Scientist: The target is a cyclophilin-like domain-containing protein: MTINVYSNGNTIVFKLNESNASKELYAQLPLSIETENFGNNEKIFYPPIKLSIKNTPVANAKAGTLAYYAPWGDVVMFYKDFGSVRGLYELGSVVSGSENIKNIFGKIEIKKGKL

The starting binder is a nanobody, numbered sequentially along its chain: EVQLVESGGGLVQAGGSLRLFCAASGFTDTGYTQAWLRQAPGKRREWVADIEGGVLAGYADSVKDRFTISRDNAKNTVSLQMNSLKPEDTAIYFCAREKYKQRFTGEIKESELAYWGQGTQVTVSS

In silico complex, binder last:
Amino acid sequence: MTINVYSNGNTIVFKLNESNASKELYAQLPLSIETENFGNNEKIFYPPIKLSIKNTPVANAKAGTLAYYAPWGDVVMFYKDFGSVRGLYELGSVVSGSENIKNIFGKIEIKKGKL
Amino acid sequence: EVQLVESGGGLVQAGGSLRLFCAASGFTDTGYTQAWLRQAPGKRREWVADIEGGVLAGYADSVKDRFTISRDNAKNTVSLQMNSLKPEDTAIYFCAREKYKQRFTGEIKESELAYWGQGTQVTVSS
């Protein structure tokens, strides 16, 4: 499973793992949704339906990690290394466009990737 | 304006139970960590429990398995269920909220708390 994030003319591709949270995010696509900055290392959005963390690995986040923070219910696109906190789960990682994650702003389009 | 008001304190015999409530106003975002702390006579204020997002709770070792923190989002209220109370649980219990949202790191530090209730007395008799 891959997802495409379209932001201001850039495309960023994440490969999702086989977790329940990743499958639930994938099932909500396509999305048109506002992003927020958090800290100096994260771009985040809130999927309309919170993800179940069943069978979802804890994250050890690096630049390019796609994660879910269950306490807030946000999906996190890391553009700098972070590590781990309780409640942070891994959804996948960037496979294309990693240099553009830091430039995400405003409303983005998120779609299922090609085959 | 953020305000927190504690209730539910009182006198109880050892082995008994109490439920404390922290009613919040001036915010609705459950992403802020809310905490219970307590201060026994002559002691420093200590962390008891905290909750983020209504789902992620942490507890001090001394209260683990006896106390349960929970959040009622509809009432904007955080509760502390205290079971199997001991005389050493005698304290003024304060609810508090962090100043800025942050990712949950376990025990929230008192320096990160900016909004406090006035406290409610819990007295556990032997």

Colleague: All structures and binding effects here are computed predictions, with no measurements behind them.

Scientist: What does G31→R do, in the binder's CDR1?

Colleague: The predicted effect is positive. Glycine offers only a backbone hydrogen bond to the target's W72. Arginine keeps that bond, lies against W72, and reaches further to form a salt bridge with target E36 and a hydrogen bond with target Y46. A long side chain with a positive tip seems well suited to an aromatic patch with an acid beside it. This candidate becomes the running best, and in it binder V55 also settles against target P71.

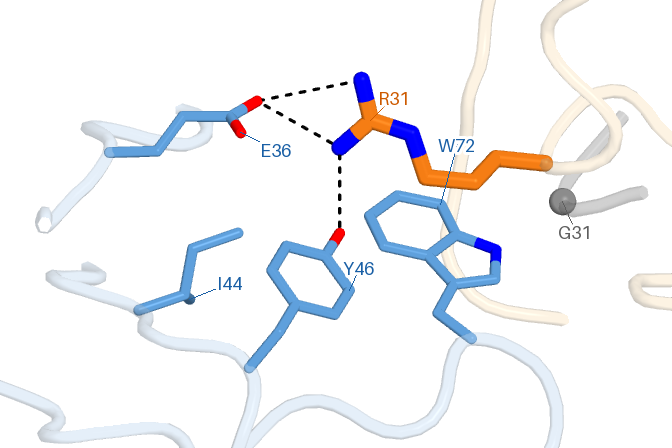
G31→R is shown with the old residue in gray, the new one in orange, and target E36, I44, Y46 and W72 in blue. Dashes in these pictures mark polar contacts in a single prediction; the description keeps to bonds found in a majority of the models.

Scientist: With R31 in place, what about E52→D in CDR2?

Colleague: That gives a large predicted loss. The glutamate hydrogen-bonds to target Y69 and W72 and rests against those rings and P71. Aspartate has the same charge but is one methylene shorter, so reach may matter. The candidate cannot be placed reliably on the target, however, which leaves no new contacts to compare. E52 stays.

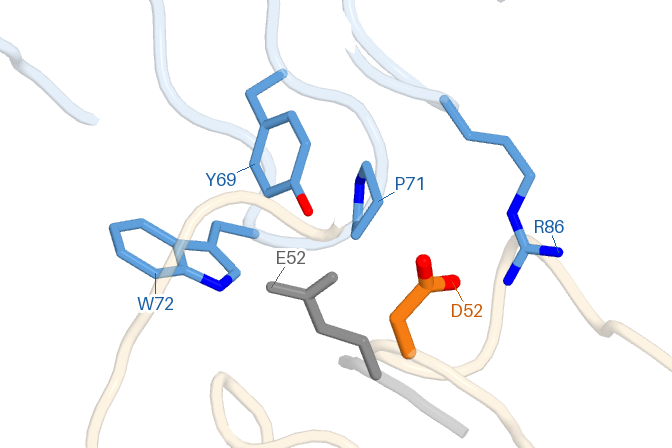
E52→D is shown with target Y69, P71, W72 and R86.

Scientist: Back in CDR1, how does R31→Y fare?

Colleague: It is predicted to bind far more weakly than the running best. Tyrosine could in principle stack on an aromatic residue, but it has no positive charge to replace arginine's salt bridge with target E36, and its rigid ring may fit poorly. That is inference from chemistry, since no dependable bound structure emerges. R31 is kept.

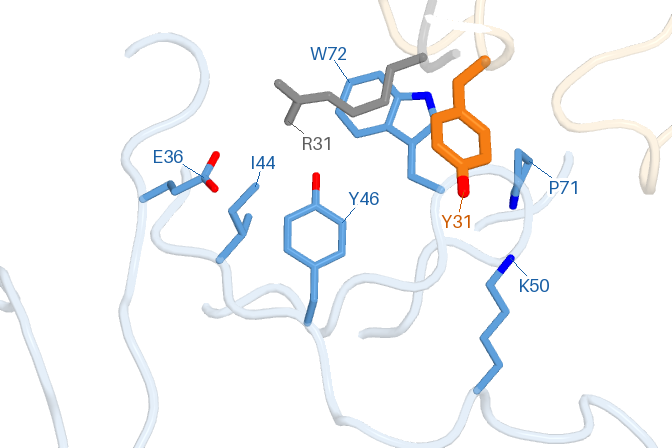
R31→Y is shown with target E36, I44, Y46, K50, P71 and W72.

Scientist: What happens with F104→G in CDR3?

Colleague: There is a predicted gain. Phenylalanine leans on target R86, while its backbone hydrogen-bonds to target Y69. Glycine keeps the backbone bond and gives up the R86 contact, and binder R103 also loses its packing against target V85. The contacts alone don't explain the gain. Perhaps removing the ring lets the loop sit with less strain, since glycine can adopt backbone angles that other residues disfavor. The running best now carries R31 and G104.

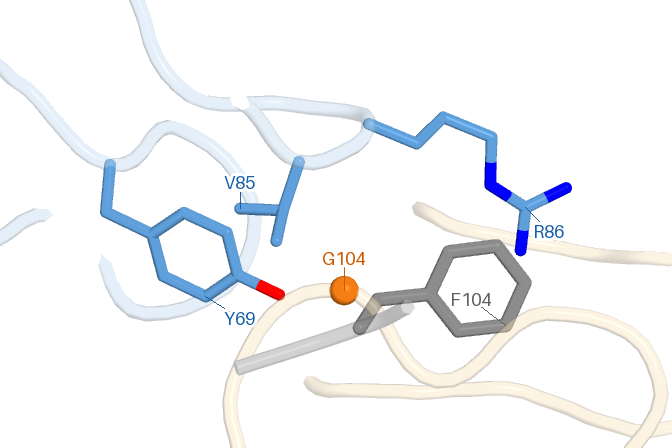
F104→G is shown with target Y69, V85 and R86.

Scientist: On that background, what does E52→D do?

Colleague: The predicted effect is strongly negative. Aspartate still hydrogen-bonds to target Y69 and W72, but the packing that glutamate makes against Y69 and P71 is gone. This suggests that the extra methylene contributes in its own right, and that keeping the same polar partners is not enough. The running best is unchanged.

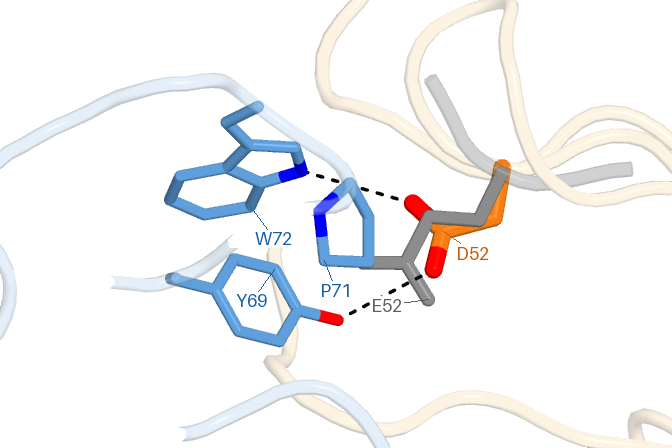
E52→D appears beside target Y69, P71 and W72.

Scientist: And E52→A together with Q102→R in CDR3?

Colleague: This candidate is predicted to bind more weakly. Alanine loses the hydrogen bonds to target Y69 and W72 and only grazes Y69 and P71. At binder position 102, glutamine lies at the fringe of target F38 and W72, and arginine remains just as peripheral while also brushing Y69. Losing E52 is the likelier cause, but the mutations aren't separated here. Neither is kept.

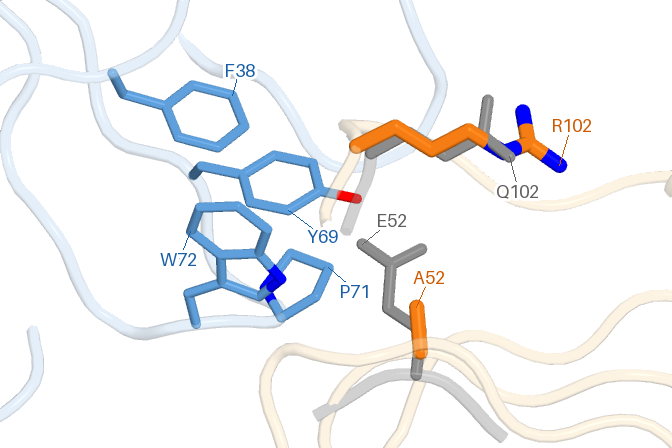
E52→A and Q102→R are shown with target F38, Y69, P71 and W72.

Scientist: What does the binder's G104→Y give?

Colleague: A large predicted loss. Tyrosine makes the same backbone hydrogen bond to target Y69 as glycine and adds nothing else, so the contacts offer no clear cause. Since glycine does better than both phenylalanine and tyrosine, a reasonable inference is that this position works through its backbone and accommodates an aromatic ring poorly. G104 remains.

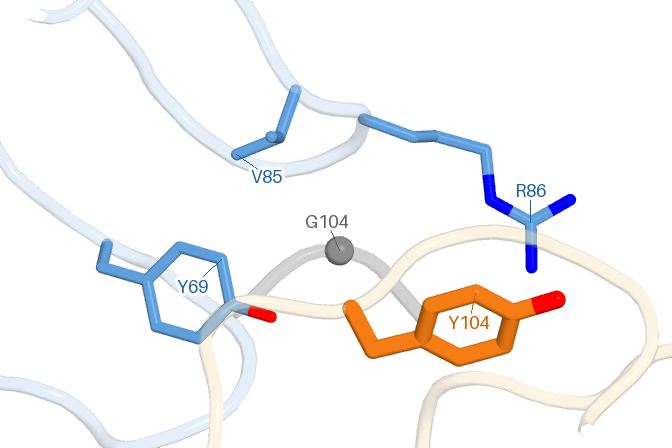
G104→Y is shown with target Y69, V85 and R86.

Scientist: How about reversing the charge in CDR2, with E52→K?

Colleague: The predicted effect is negative. Lysine's long hydrocarbon stem still rests against target Y69 and P71, but the hydrogen bonds to Y69 and W72 disappear. Glutamate can accept such bonds from a tyrosine hydroxyl and a tryptophan NH, which lysine's charged amine cannot. Taken with the aspartate result, this suggests that the site needs both length and an acceptor, and E52 stays.

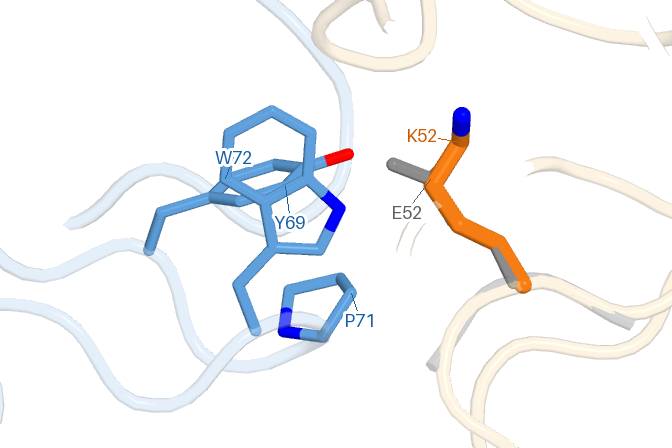
E52→K is shown with target Y69, P71 and W72.

Scientist: What comes of R31→L in CDR1?

Colleague: Binding is predicted to weaken. Leucine preserves the contact with target W72, but it cannot form the salt bridge to E36 or the hydrogen bond to Y46. Arginine's advantage therefore probably depends on its polar tip, beyond simply covering the tryptophan. The running best keeps R31.

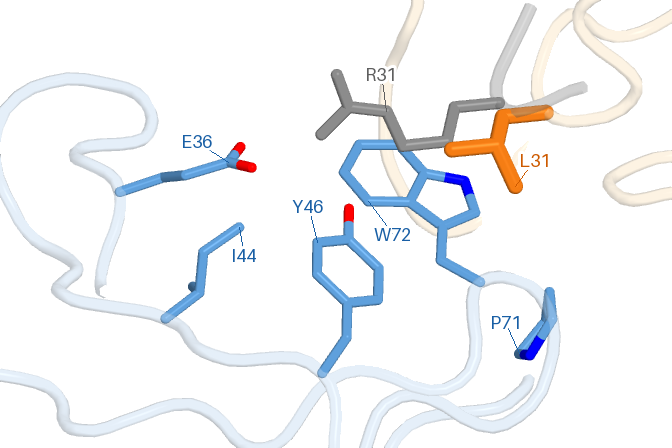
R31→L is shown with target E36, I44, Y46, P71 and W72.

Scientist: Suppose CDR3 takes both Q102→W and T105→F?

Colleague: The pair brings a predicted loss. Glutamine skims target F38 and W72, whereas tryptophan skims only W72. At binder position 105, threonine and phenylalanine alike make only glancing contact with target R86. The larger rings apparently add bulk without finding a surface to settle on, though these faint contacts don't show which mutation is responsible. Both are dropped.

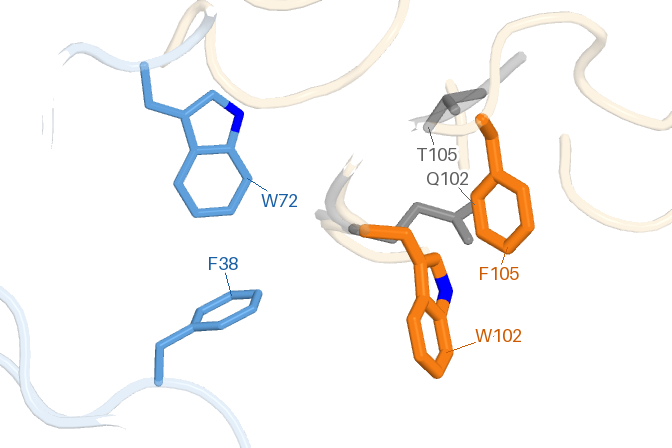
Q102→W and T105→F are shown with target F38 and W72.

Scientist: What about E52→A paired with Q102→L?

Colleague: That candidate is predicted to bind much more weakly. Alanine again gives up glutamate's hydrogen bonds and close packing around target Y69, P71 and W72. Leucine hardly reaches W72 and loses glutamine's faint contact with target F38. Binder R31 regains a backbone hydrogen bond to W72 that the running best no longer shows, but this evidently doesn't compensate. The loss is larger than with E52→A and Q102→R, so position 102 may matter despite its marginal contacts. Neither mutation goes forward.

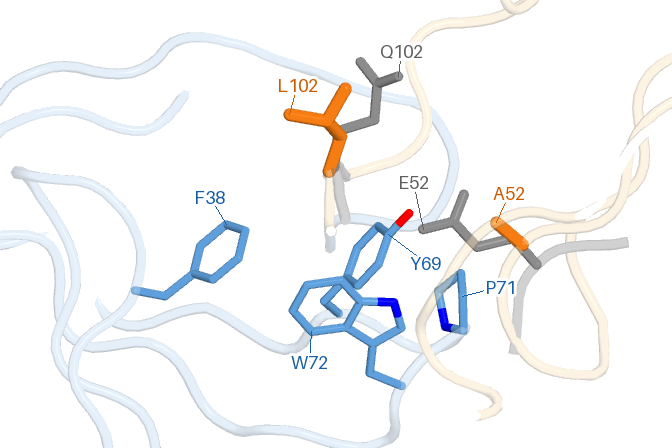
E52→A and Q102→L are shown with target F38, Y69, P71 and W72.

Scientist: And E52→V with A57→Q, both in CDR2?

Colleague: Together their predicted effect is negative. Valine keeps a nonpolar contact with target P71, but loses the packing against Y69 and the hydrogen bonds to Y69 and W72. Glutamine at 57, like alanine, is only just in touch with target R86. The backbone bond from binder R31 to W72 appears here too. The missing glutamate plausibly explains the loss, although a cost from Q57 can't be excluded. The running best stands.

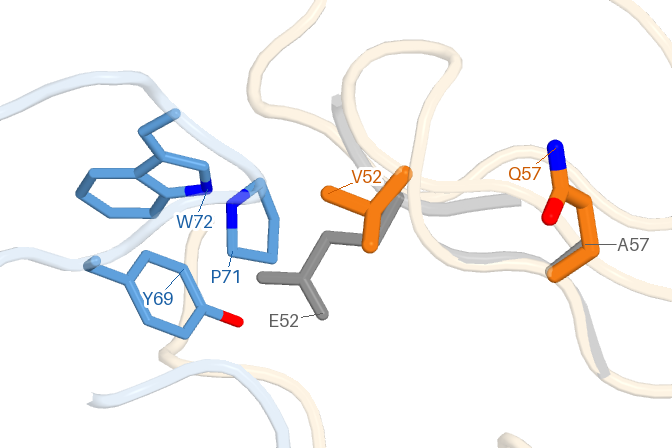
E52→V and A57→Q are shown with target Y69, P71 and W72.

Scientist: How do R103→F and G106→D fare in CDR3?

Colleague: The predicted loss is large. In the running best, R103 lies against target F38, E42, Y69 and W72 and forms salt bridges with E42 and D74, while G106 sits at the edge of target R86. Phenylalanine might suit the aromatic residues, but it cannot pair with the acids. Replacing glycine could also restrict the loop. With no trustworthy placement for this candidate, and both mutations made at once, these explanations remain tentative. R103 and G106 are retained.

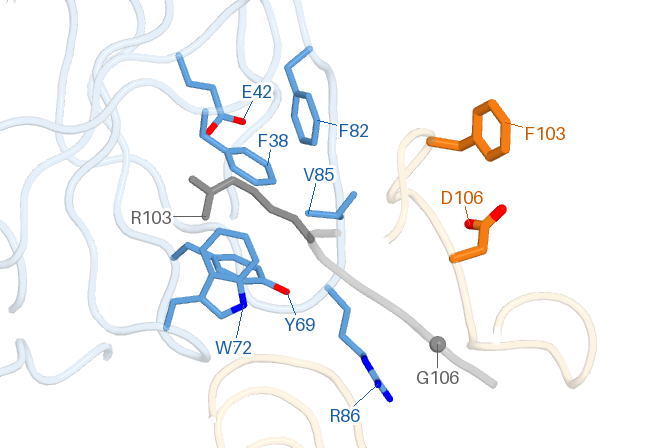
R103→F and G106→D are overlaid on the earlier design's pose, with target F38, E42, Y69, W72, F82, V85 and R86.

Scientist: What about G58→D in CDR2 with T105→V in CDR3?

Colleague: This candidate is predicted to bind more tightly. Glycine at 58 scarcely meets target R86, whereas aspartate forms a salt bridge with it. At 105, threonine's faint contact with R86 gives way to a valine with no consistent target contact. Pairing an acid with that positively charged loop residue is the most visible explanation, but valine could contribute indirectly, and neither mutation is tested alone. Both enter the running best.

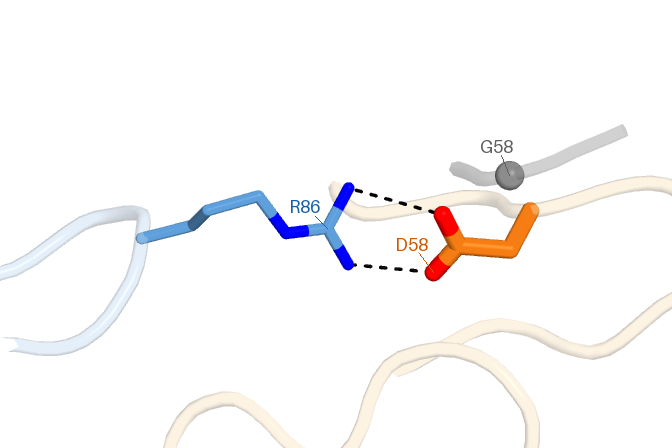
G58→D is shown with target R86.

Scientist: With D58 and V105 present, what does E52→D do?

Colleague: It produces a predicted loss. Glutamate both hydrogen-bonds to and lies against target Y69 and W72, while aspartate here only rests on P71. Backbone hydrogen bonds appear from binder R31 to target W72 and from binder V105 to target R86, yet they seem not to make up the difference. Again the shorter acid fails to reproduce glutamate's contacts, and E52 is kept.

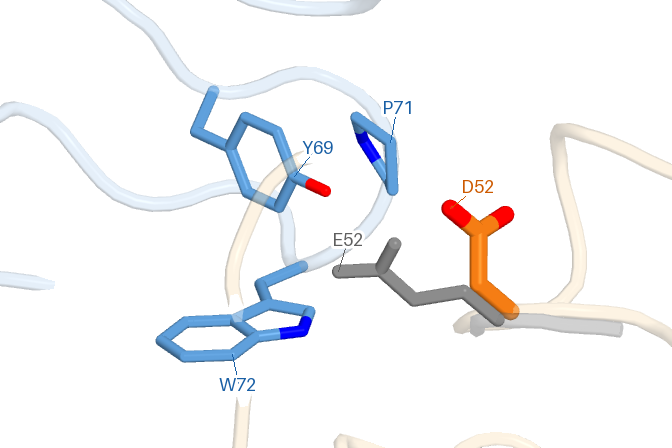
E52→D is drawn with target Y69, P71 and W72.

Scientist: Which design is best overall?

Colleague: The one carrying G31→R, G58→D, F104→G and T105→V. It is predicted to bind much more tightly than the starting nanobody, with moderate confidence in the modelled interface.

Its sequence is: EVQLVESGGGLVQAGGSLRLFCAASGFTDTRYTQAWLRQAPGKRREWVADIEGGVLADYADSVKDRFTISRDNAKNTVSLQMNSLKPEDTAIYFCAREKYKQRGVGEIKESELAYWGQGTQVTVSS

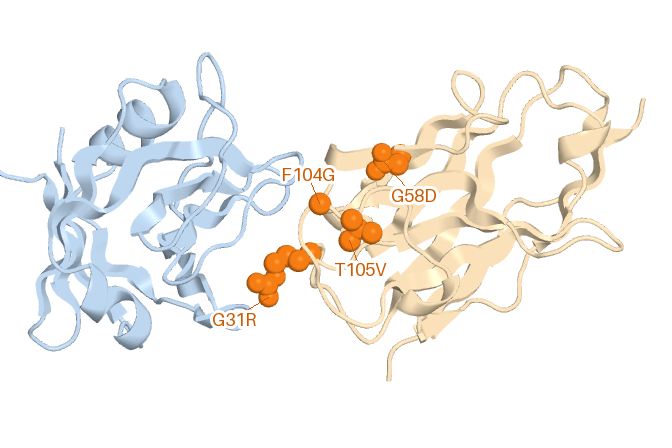
The whole final complex is shown with the target in pale blue, the binder in pale orange, and side chains that differ from the start as orange spheres.

Scientist: So what does this target want from a binder?

Colleague: The predictions favor long, charged side chains that lie against its aromatic surface while their tips find polar partners. Arginine at binder position 31 covers target W72 and reaches E36 and Y46. Glutamate at 52 supplies the length and hydrogen-bond acceptors for target Y69 and W72. Arginine at 103 sits among target F38, Y69 and W72 and pairs with E42 and D74, although its replacement is only tested alongside another mutation.

Around that core, they favor glycine at 104, bonding to target Y69 through its backbone, and aspartate at 58 facing target R86, accompanied by valine at 105. Binder V55 and L56 provide nonpolar contact with target P71, L56 also meets R86, and binder K101 lies against target F38 and W72, though none of these is varied.

The predictions argue against shortening E52 or removing its acid, trading the interface arginines for hydrophobic or aromatic residues, placing an aromatic ring at 104, or adding large rings at 102 and 105 together.